Replacing side chains in a minibinder against a bacterial antitoxin

The target was a bacterial antitoxin, or possibly one domain of it, with this sequence: MRDNELILEILHQIQESAQKVIQRFQIISKPNDFTDTSNGVEKMDAICMMLIVIGESLKKLDKLTDNDLLSKYPDIDWKKAKGMRDIITHHYADINADTVFFTCKRKIPDLLVTIQKIINDLKV

Its binding site was mostly helical, with some loop residues, and mixed nonpolar side chains with charges of both signs. The starting design was a helical minibinder of 88 residues: MSKAAKEAIEVIEKLNPEKSATEHLDALNEFSEIVKKVESPRERLELLEAMEEKLESLESPEASQIAFLLDGLLDQAEKEAEEAEAAQ

The two are predicted to dock like this:
């Protein structure tokens, strides 16, 4: 009971963070938009902060569920998603705009859909 | 095979388990810039798949840390290759 409530709380944090990434990404049409203006740089910083939160929250979720929840949803490579937090936290100055751009464009929407599916499955 | 494709393969071949997370990230950044110069969408996809395969073969925590960033590039290249082939 308590663990399921905490699991849903962490899932909602991930959902909210992914939605913020998508929202902040809306005005970014190409990788150089992240670097060519001060507004774009602010968006990249804010997005990367949310990517860190997502990766950390995924690690907490795996610890709380003894690796038995996320593994049921193999459409997302959760090991890779968790590893993203380590790279951003320790190597932020070296991350290029292209890799952030295509992560936002191609991976974060799929992660959000899967997180929403997990939330719905747990409420049933 | 183009000059850019040969350069991209050389970056893949230099990866090894002893490299640091920073060195793997630097290699990914160099690789991604070279791949942009490859004109064939199919060839770009094949190069990105080769990089993914190489990183997986290293079985190192340092290589694994950059893998999600590579997936975004890979998914985009799959889309581009599909679109180019549909237009033929």

On the target, M84, I87, I95 and F102 offered hydrophobic surface. K80, R106 and K107 supplied positive charge, while H91, D94, N96 and D98 formed a polar, partly acidic stretch. The binder faced this site mainly with helices 2 and 4.

All structures and all shifts in binding described here came from computation, not experiment. Each mutant was made from the best design so far, called the template, and compared with it.

F68->E: predicted binding deteriorated relative to the template. In binder helix 4, F68 had rested against target M84 and K80. The mutant could not be placed on the target with confidence, so its contacts were unknown. Exchanging an aromatic ring for a carboxylate probably removed useful nonpolar packing, which the prospect of pairing with a lysine did not repay. F68 stayed.

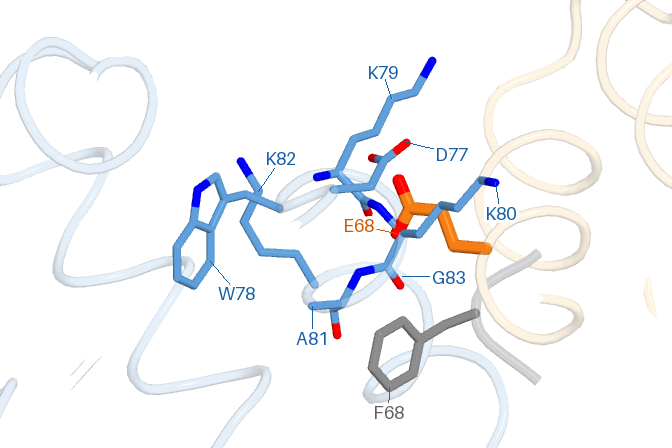
F68->E laid onto the template's pose, with the old side chain in gray, the new one in orange and target residues, including K80, A81 and G83, in blue. Dashes in these pictures mark polar contacts in a single prediction; a bond that most other predictions lack is treated as absent in the text.

It seemed from the prediction that T22->N + L25->H, when placed in the template, was unfavorable to binding. Both positions lay in binder helix 2, where T22 had only grazed target H91 and D94, and L25 had leaned on D94. No reliable bound arrangement emerged. Losing leucine's nonpolar surface was a plausible cause, but neither replacement was tested alone. Both were dropped.

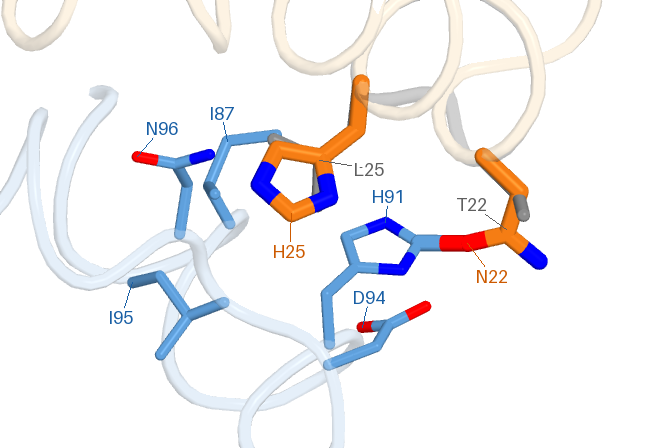
T22->N + L25->H with target I87, H91, D94, I95 and N96.

Next, T22->Q was examined. Predicted binding to the target was greatly enhanced by it. Where threonine had made only glancing contact, glutamine formed hydrogen bonds to target H91 and D94 and lay against the histidine. Its longer side chain probably brought an amide, which can both donate and accept hydrogen bonds, within reach of this loop. Elsewhere, binder L25, L28 and L69 gained contact with target I87, T99 and M84, respectively, although binder A21 left H91 and S32 lost its hydrogen bond to target N96. This mutant became the template.

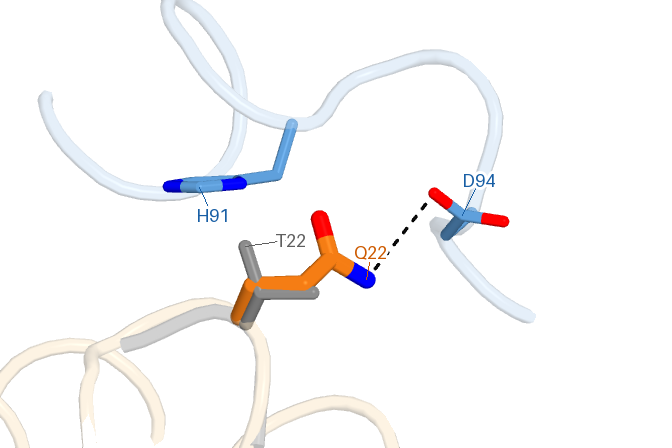
T22->Q with target H91 and D94.

Against the target, the A67->I mutant was predicted to perform far better than the template. This helix 4 position touched target K80 both before and after. Lysine has a long hydrocarbon stem beneath its charged tip, and isoleucine probably covered it more fully than alanine's methyl group could. Binder Q65 also gained contact with target G83, while binder D71 lost its packing against K80 but kept the salt bridge. I67 was carried forward.

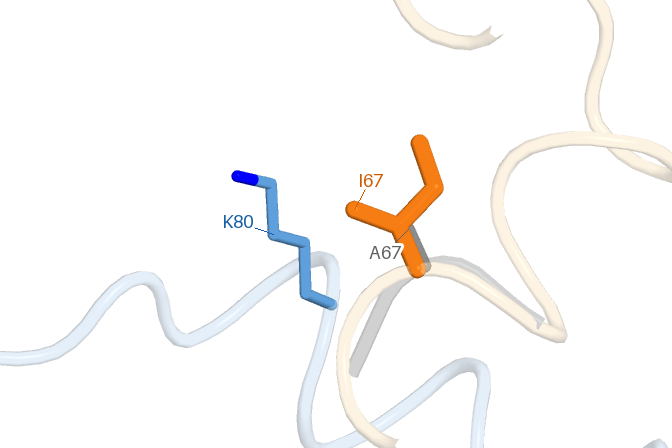
A67->I beside target K80.

Computed binding strength for the D75->I mutant seemed lower than for the template. D75, in binder helix 4, had lain against target R106 and formed a salt bridge with K107. Isoleucine preserved the R106 contact but could not pair with a charge, which likely explained the decline. The template kept D75.

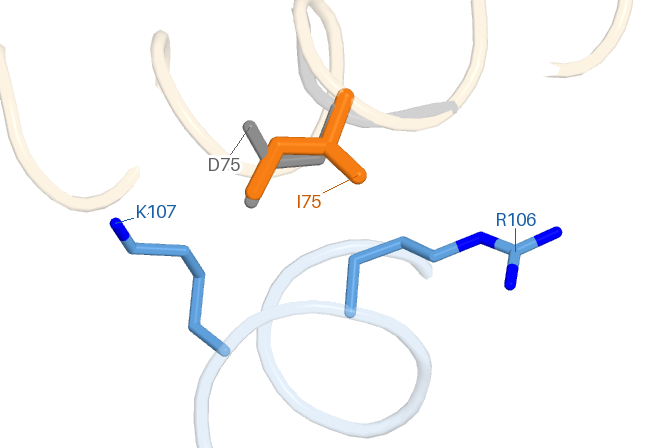
D75->I with target R106 and K107.

Applied to this binder, Q65->V + D71->T was predicted to be strongly detrimental to binding. In helix 4, Q65 had touched target G83, D86 and I87, whereas valine no longer reached D86. Threonine at position 71 touched target K107 but gave up the salt bridge to K80. Binder L69 also lost contact with target M84 and T99. The damage may have involved both charge pairing and packing, and could not be assigned to either replacement. Neither was kept.

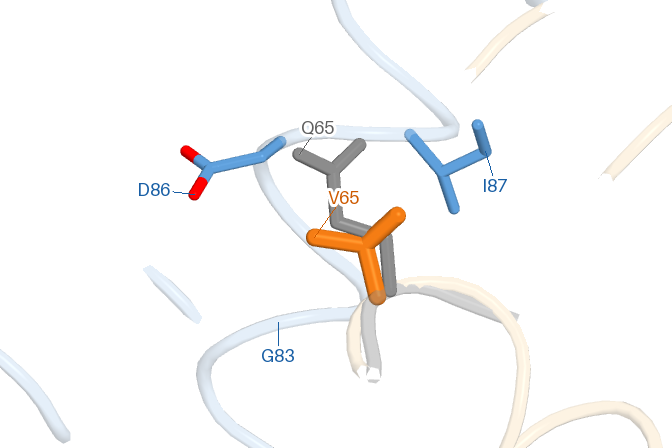
Q65->V with target G83, D86 and I87.

D26->R + I67->L: predicted binding improved over the template. In binder helix 2, D26 had held no consistent contact, and in the starting design it had sat near the like charge of target D94. Arginine lay along D94 and formed a salt bridge with it. Leucine at position 67 met target K80, as isoleucine had. Binder N29 and D71 regained packing against target N96 and K80, respectively, while binder Q22 lost its hydrogen bond to H91. The charge reversal was an appealing explanation, but this mutant did not separate the two replacements. Both entered the template.

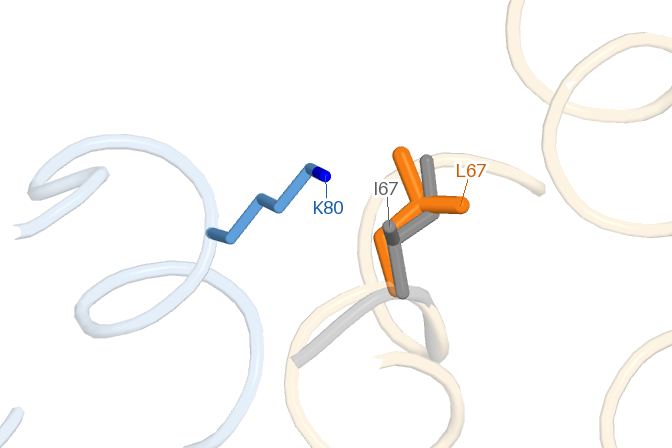
I67->L beside target K80.

In the model, Q65->T + D75->W appeared highly unfavorable to binding when placed in the template. Binder Q65 had contacted target D86 and I87, and binder D75 had touched R106 and paired with K107. The mutant's position on the target was too uncertain to read new contacts from it. Threonine's shorter reach and tryptophan's bulk and lack of charge could each have contributed. The pair was discarded.

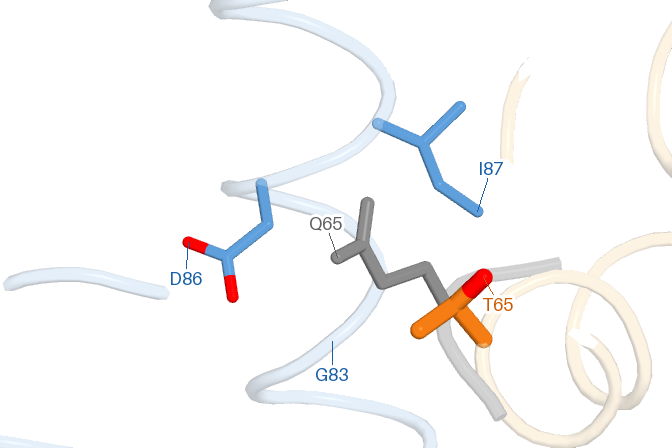
Q65->T with target G83, D86 and I87.

When G72->F was examined, predicted binding was sharply diminished. G72, in binder helix 4, had sat just within reach of target F102, T103, R106 and K107. Such light contact can suggest a cavity to fill, but glycine can also mark a place where helices approach too closely for a large side chain. The mutant gave no dependable complex, so crowding by the ring remained an inference. Glycine was retained.

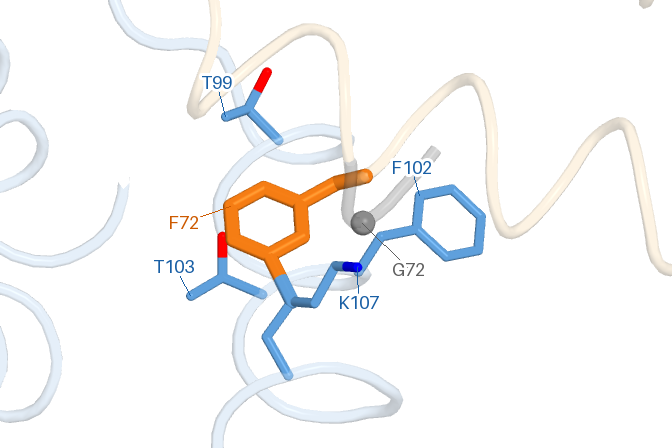
G72->F with target T99, F102, T103 and K107.

The D71->W mutant was predicted to perform far worse against the target than the template. Aspartate had touched target K80 and K107 and formed a salt bridge with K80. Tryptophan touched both lysines and also A81, M84 and T103, but the salt bridge was gone. Over in binder helix 2, Q22 lost packing against target H91, and L25 against I87 and I95. The large ring may have shifted the whole binder, widening one local contact at the expense of the overall fit. D71 stayed.

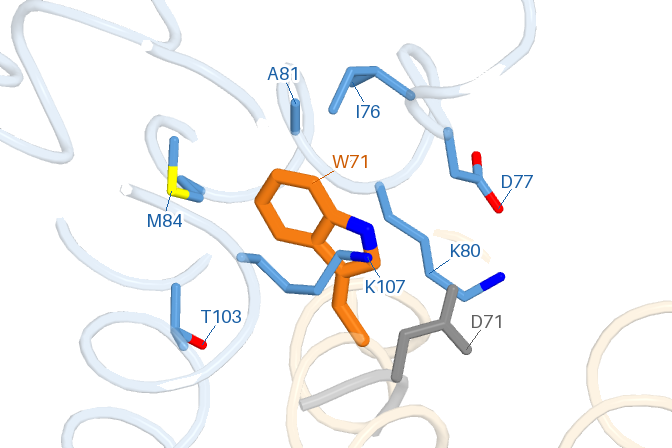
D71->W among target residues including K80, A81, M84, T103 and K107.

Modelled binding strength for the K79->R mutant seemed level with the template's. Both side chains, late in binder helix 4, rested against target R106. The replacement left a positive charge beside another positive charge, so it presumably changed little that mattered. The template kept lysine.

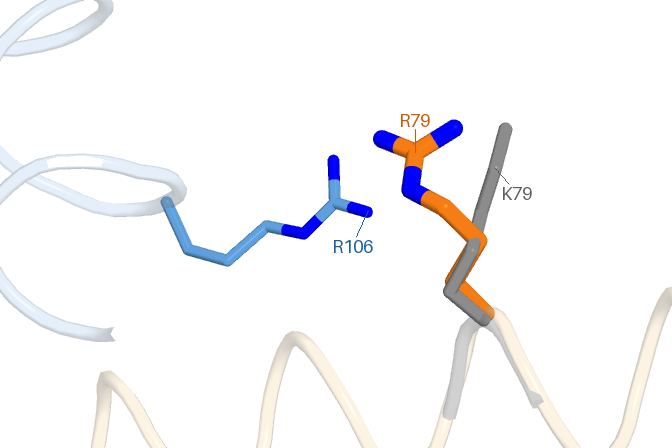
K79->R beside target R106.

Applied to the template, L69->V was predicted to be very harmful to binding. From binder helix 4, leucine had reached target M84 and T99, while valine, one carbon smaller, reached only T99. Binder F68 traded its contact with target A81 for I87 and T99, binder L25 lost I87, and binder E56 lost its salt bridge to target K80. Leucine's length apparently supported the surrounding packing as well as its own, and it was retained.

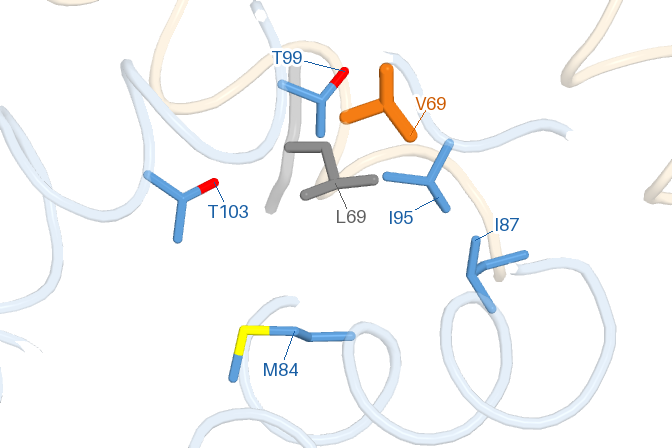
L69->V with target M84, I87, I95, T99 and T103.

Q22->K + D75->W: computed binding deteriorated greatly versus the template. Lysine still lay against target H91 but lacked glutamine's hydrogen bond to D94. Tryptophan spread over target F102, K105 and R106 without the salt bridge to K107, and neighboring binder Q76 lost its hold on R106. Polar interactions thus disappeared from both helices, and either replacement might have driven the result. The template was unchanged.

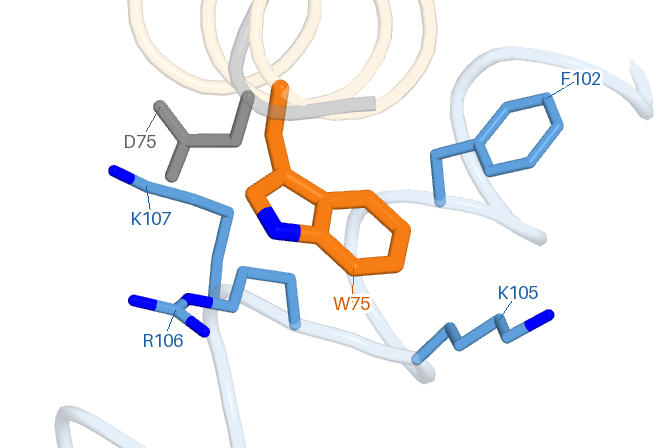
D75->W with target F102, K105, R106 and K107.

It seemed that K14->N, when placed in the template, was inconsequential for predicted binding. Position 14 lay in binder helix 1, and neither side chain made lasting contact with the target, which probably explained the indifference. The replacement was not adopted.

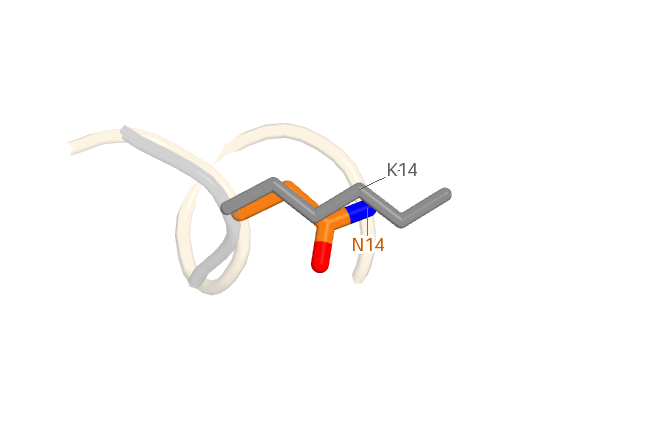
K14->N, with no target residue near enough to be drawn.

Then R26->K was examined, and predicted binding was essentially unaffected. Lysine only brushed target D94, where arginine had formed a salt bridge. That bridge therefore appeared dispensable. The earlier gain from D26->R + I67->L might instead have come from removing a negative charge, from a looser attraction to D94, or from the leucine. R26 remained.

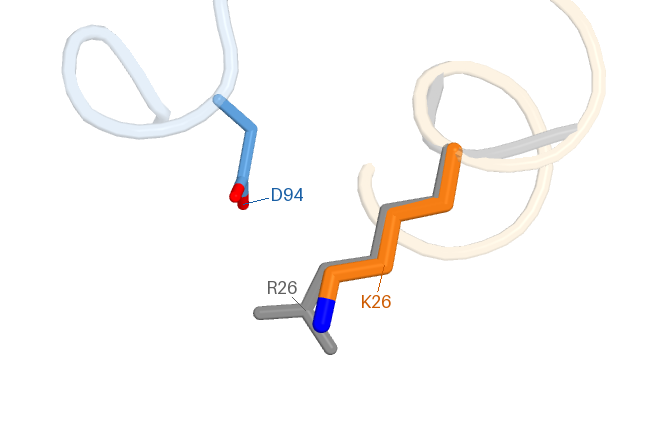
R26->K beside target D94.

Against the target, the D75->E mutant was expected to perform on par with the template. Glutamate preserved the contact with target R106 and the salt bridge to K107. It added packing against K107 but also approached the like charge of target D110. Set beside the isoleucine result, this suggested that negative charge mattered more here than exact length. The template kept aspartate.

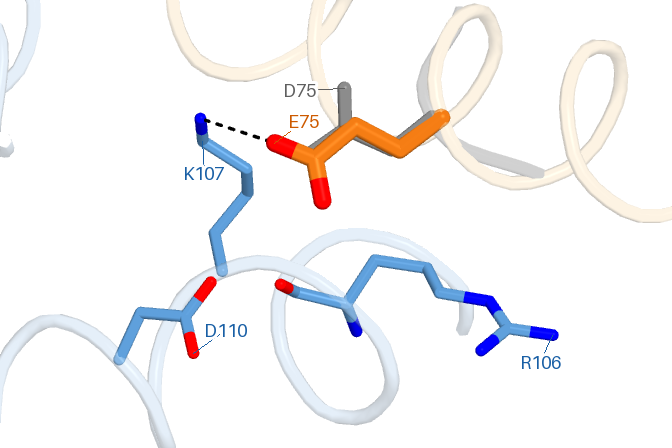
D75->E with target R106, K107 and D110.

Predicted binding strength for the L73->A mutant was far lower than for the template. In binder helix 4, leucine had nestled against target T99 and F102, whereas alanine scarcely reached F102. Binder L69 also lost contact with target M84. Trimming the side chain probably left this hydrophobic patch poorly covered, and L73 stayed.

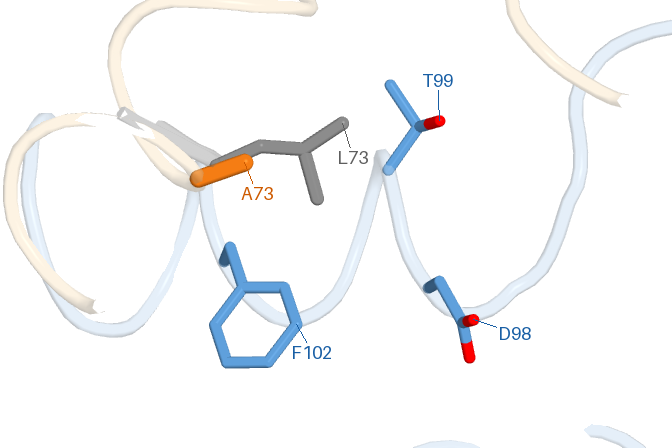
L73->A with target D98, T99 and F102.

The best design overall carried T22->Q + D26->R + A67->L relative to the start. It was predicted to bind far better than the starting design, and its interface was modelled with confidence. Its sequence was: MSKAAKEAIEVIEKLNPEKSAQEHLRALNEFSEIVKKVESPRERLELLEAMEEKLESLESPEASQILFLLDGLLDQAEKEAEEAEAAQ

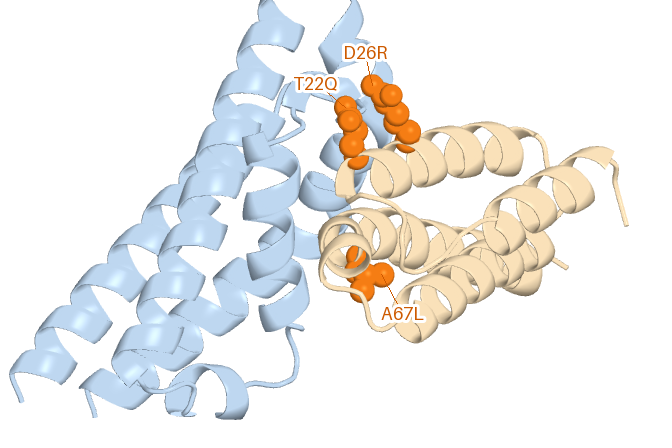
The whole final complex, with the target in pale blue, the binder in pale orange and the side chains that differ from the start as orange spheres.

For this target, the predictions favored a hydrophobic center on binder helix 4. It consisted of an aromatic ring at 68 against target K80 and M84, leucine at 69 reaching M84 and T99, and leucine at 73 covering T99 and F102. A nonpolar side chain larger than alanine suited position 67, beside target K80. Around that center, the models preferred aspartate at binder position 71, paired with target K80, and either acidic residue at 75, paired with K107.

On binder helix 2, the predictions favored glutamine at 22 to reach target H91 and D94, and accepted arginine or lysine at 26. Binder L25 and Q65 seemed worth preserving, although they were only ever replaced alongside other positions. The changes to avoid, by these predictions, were shortening the leucines at 69 and 73, putting an acid at 68, trading the acids at 71 and 75 for hydrophobic bulk, and placing a large ring where G72 sat close to the target.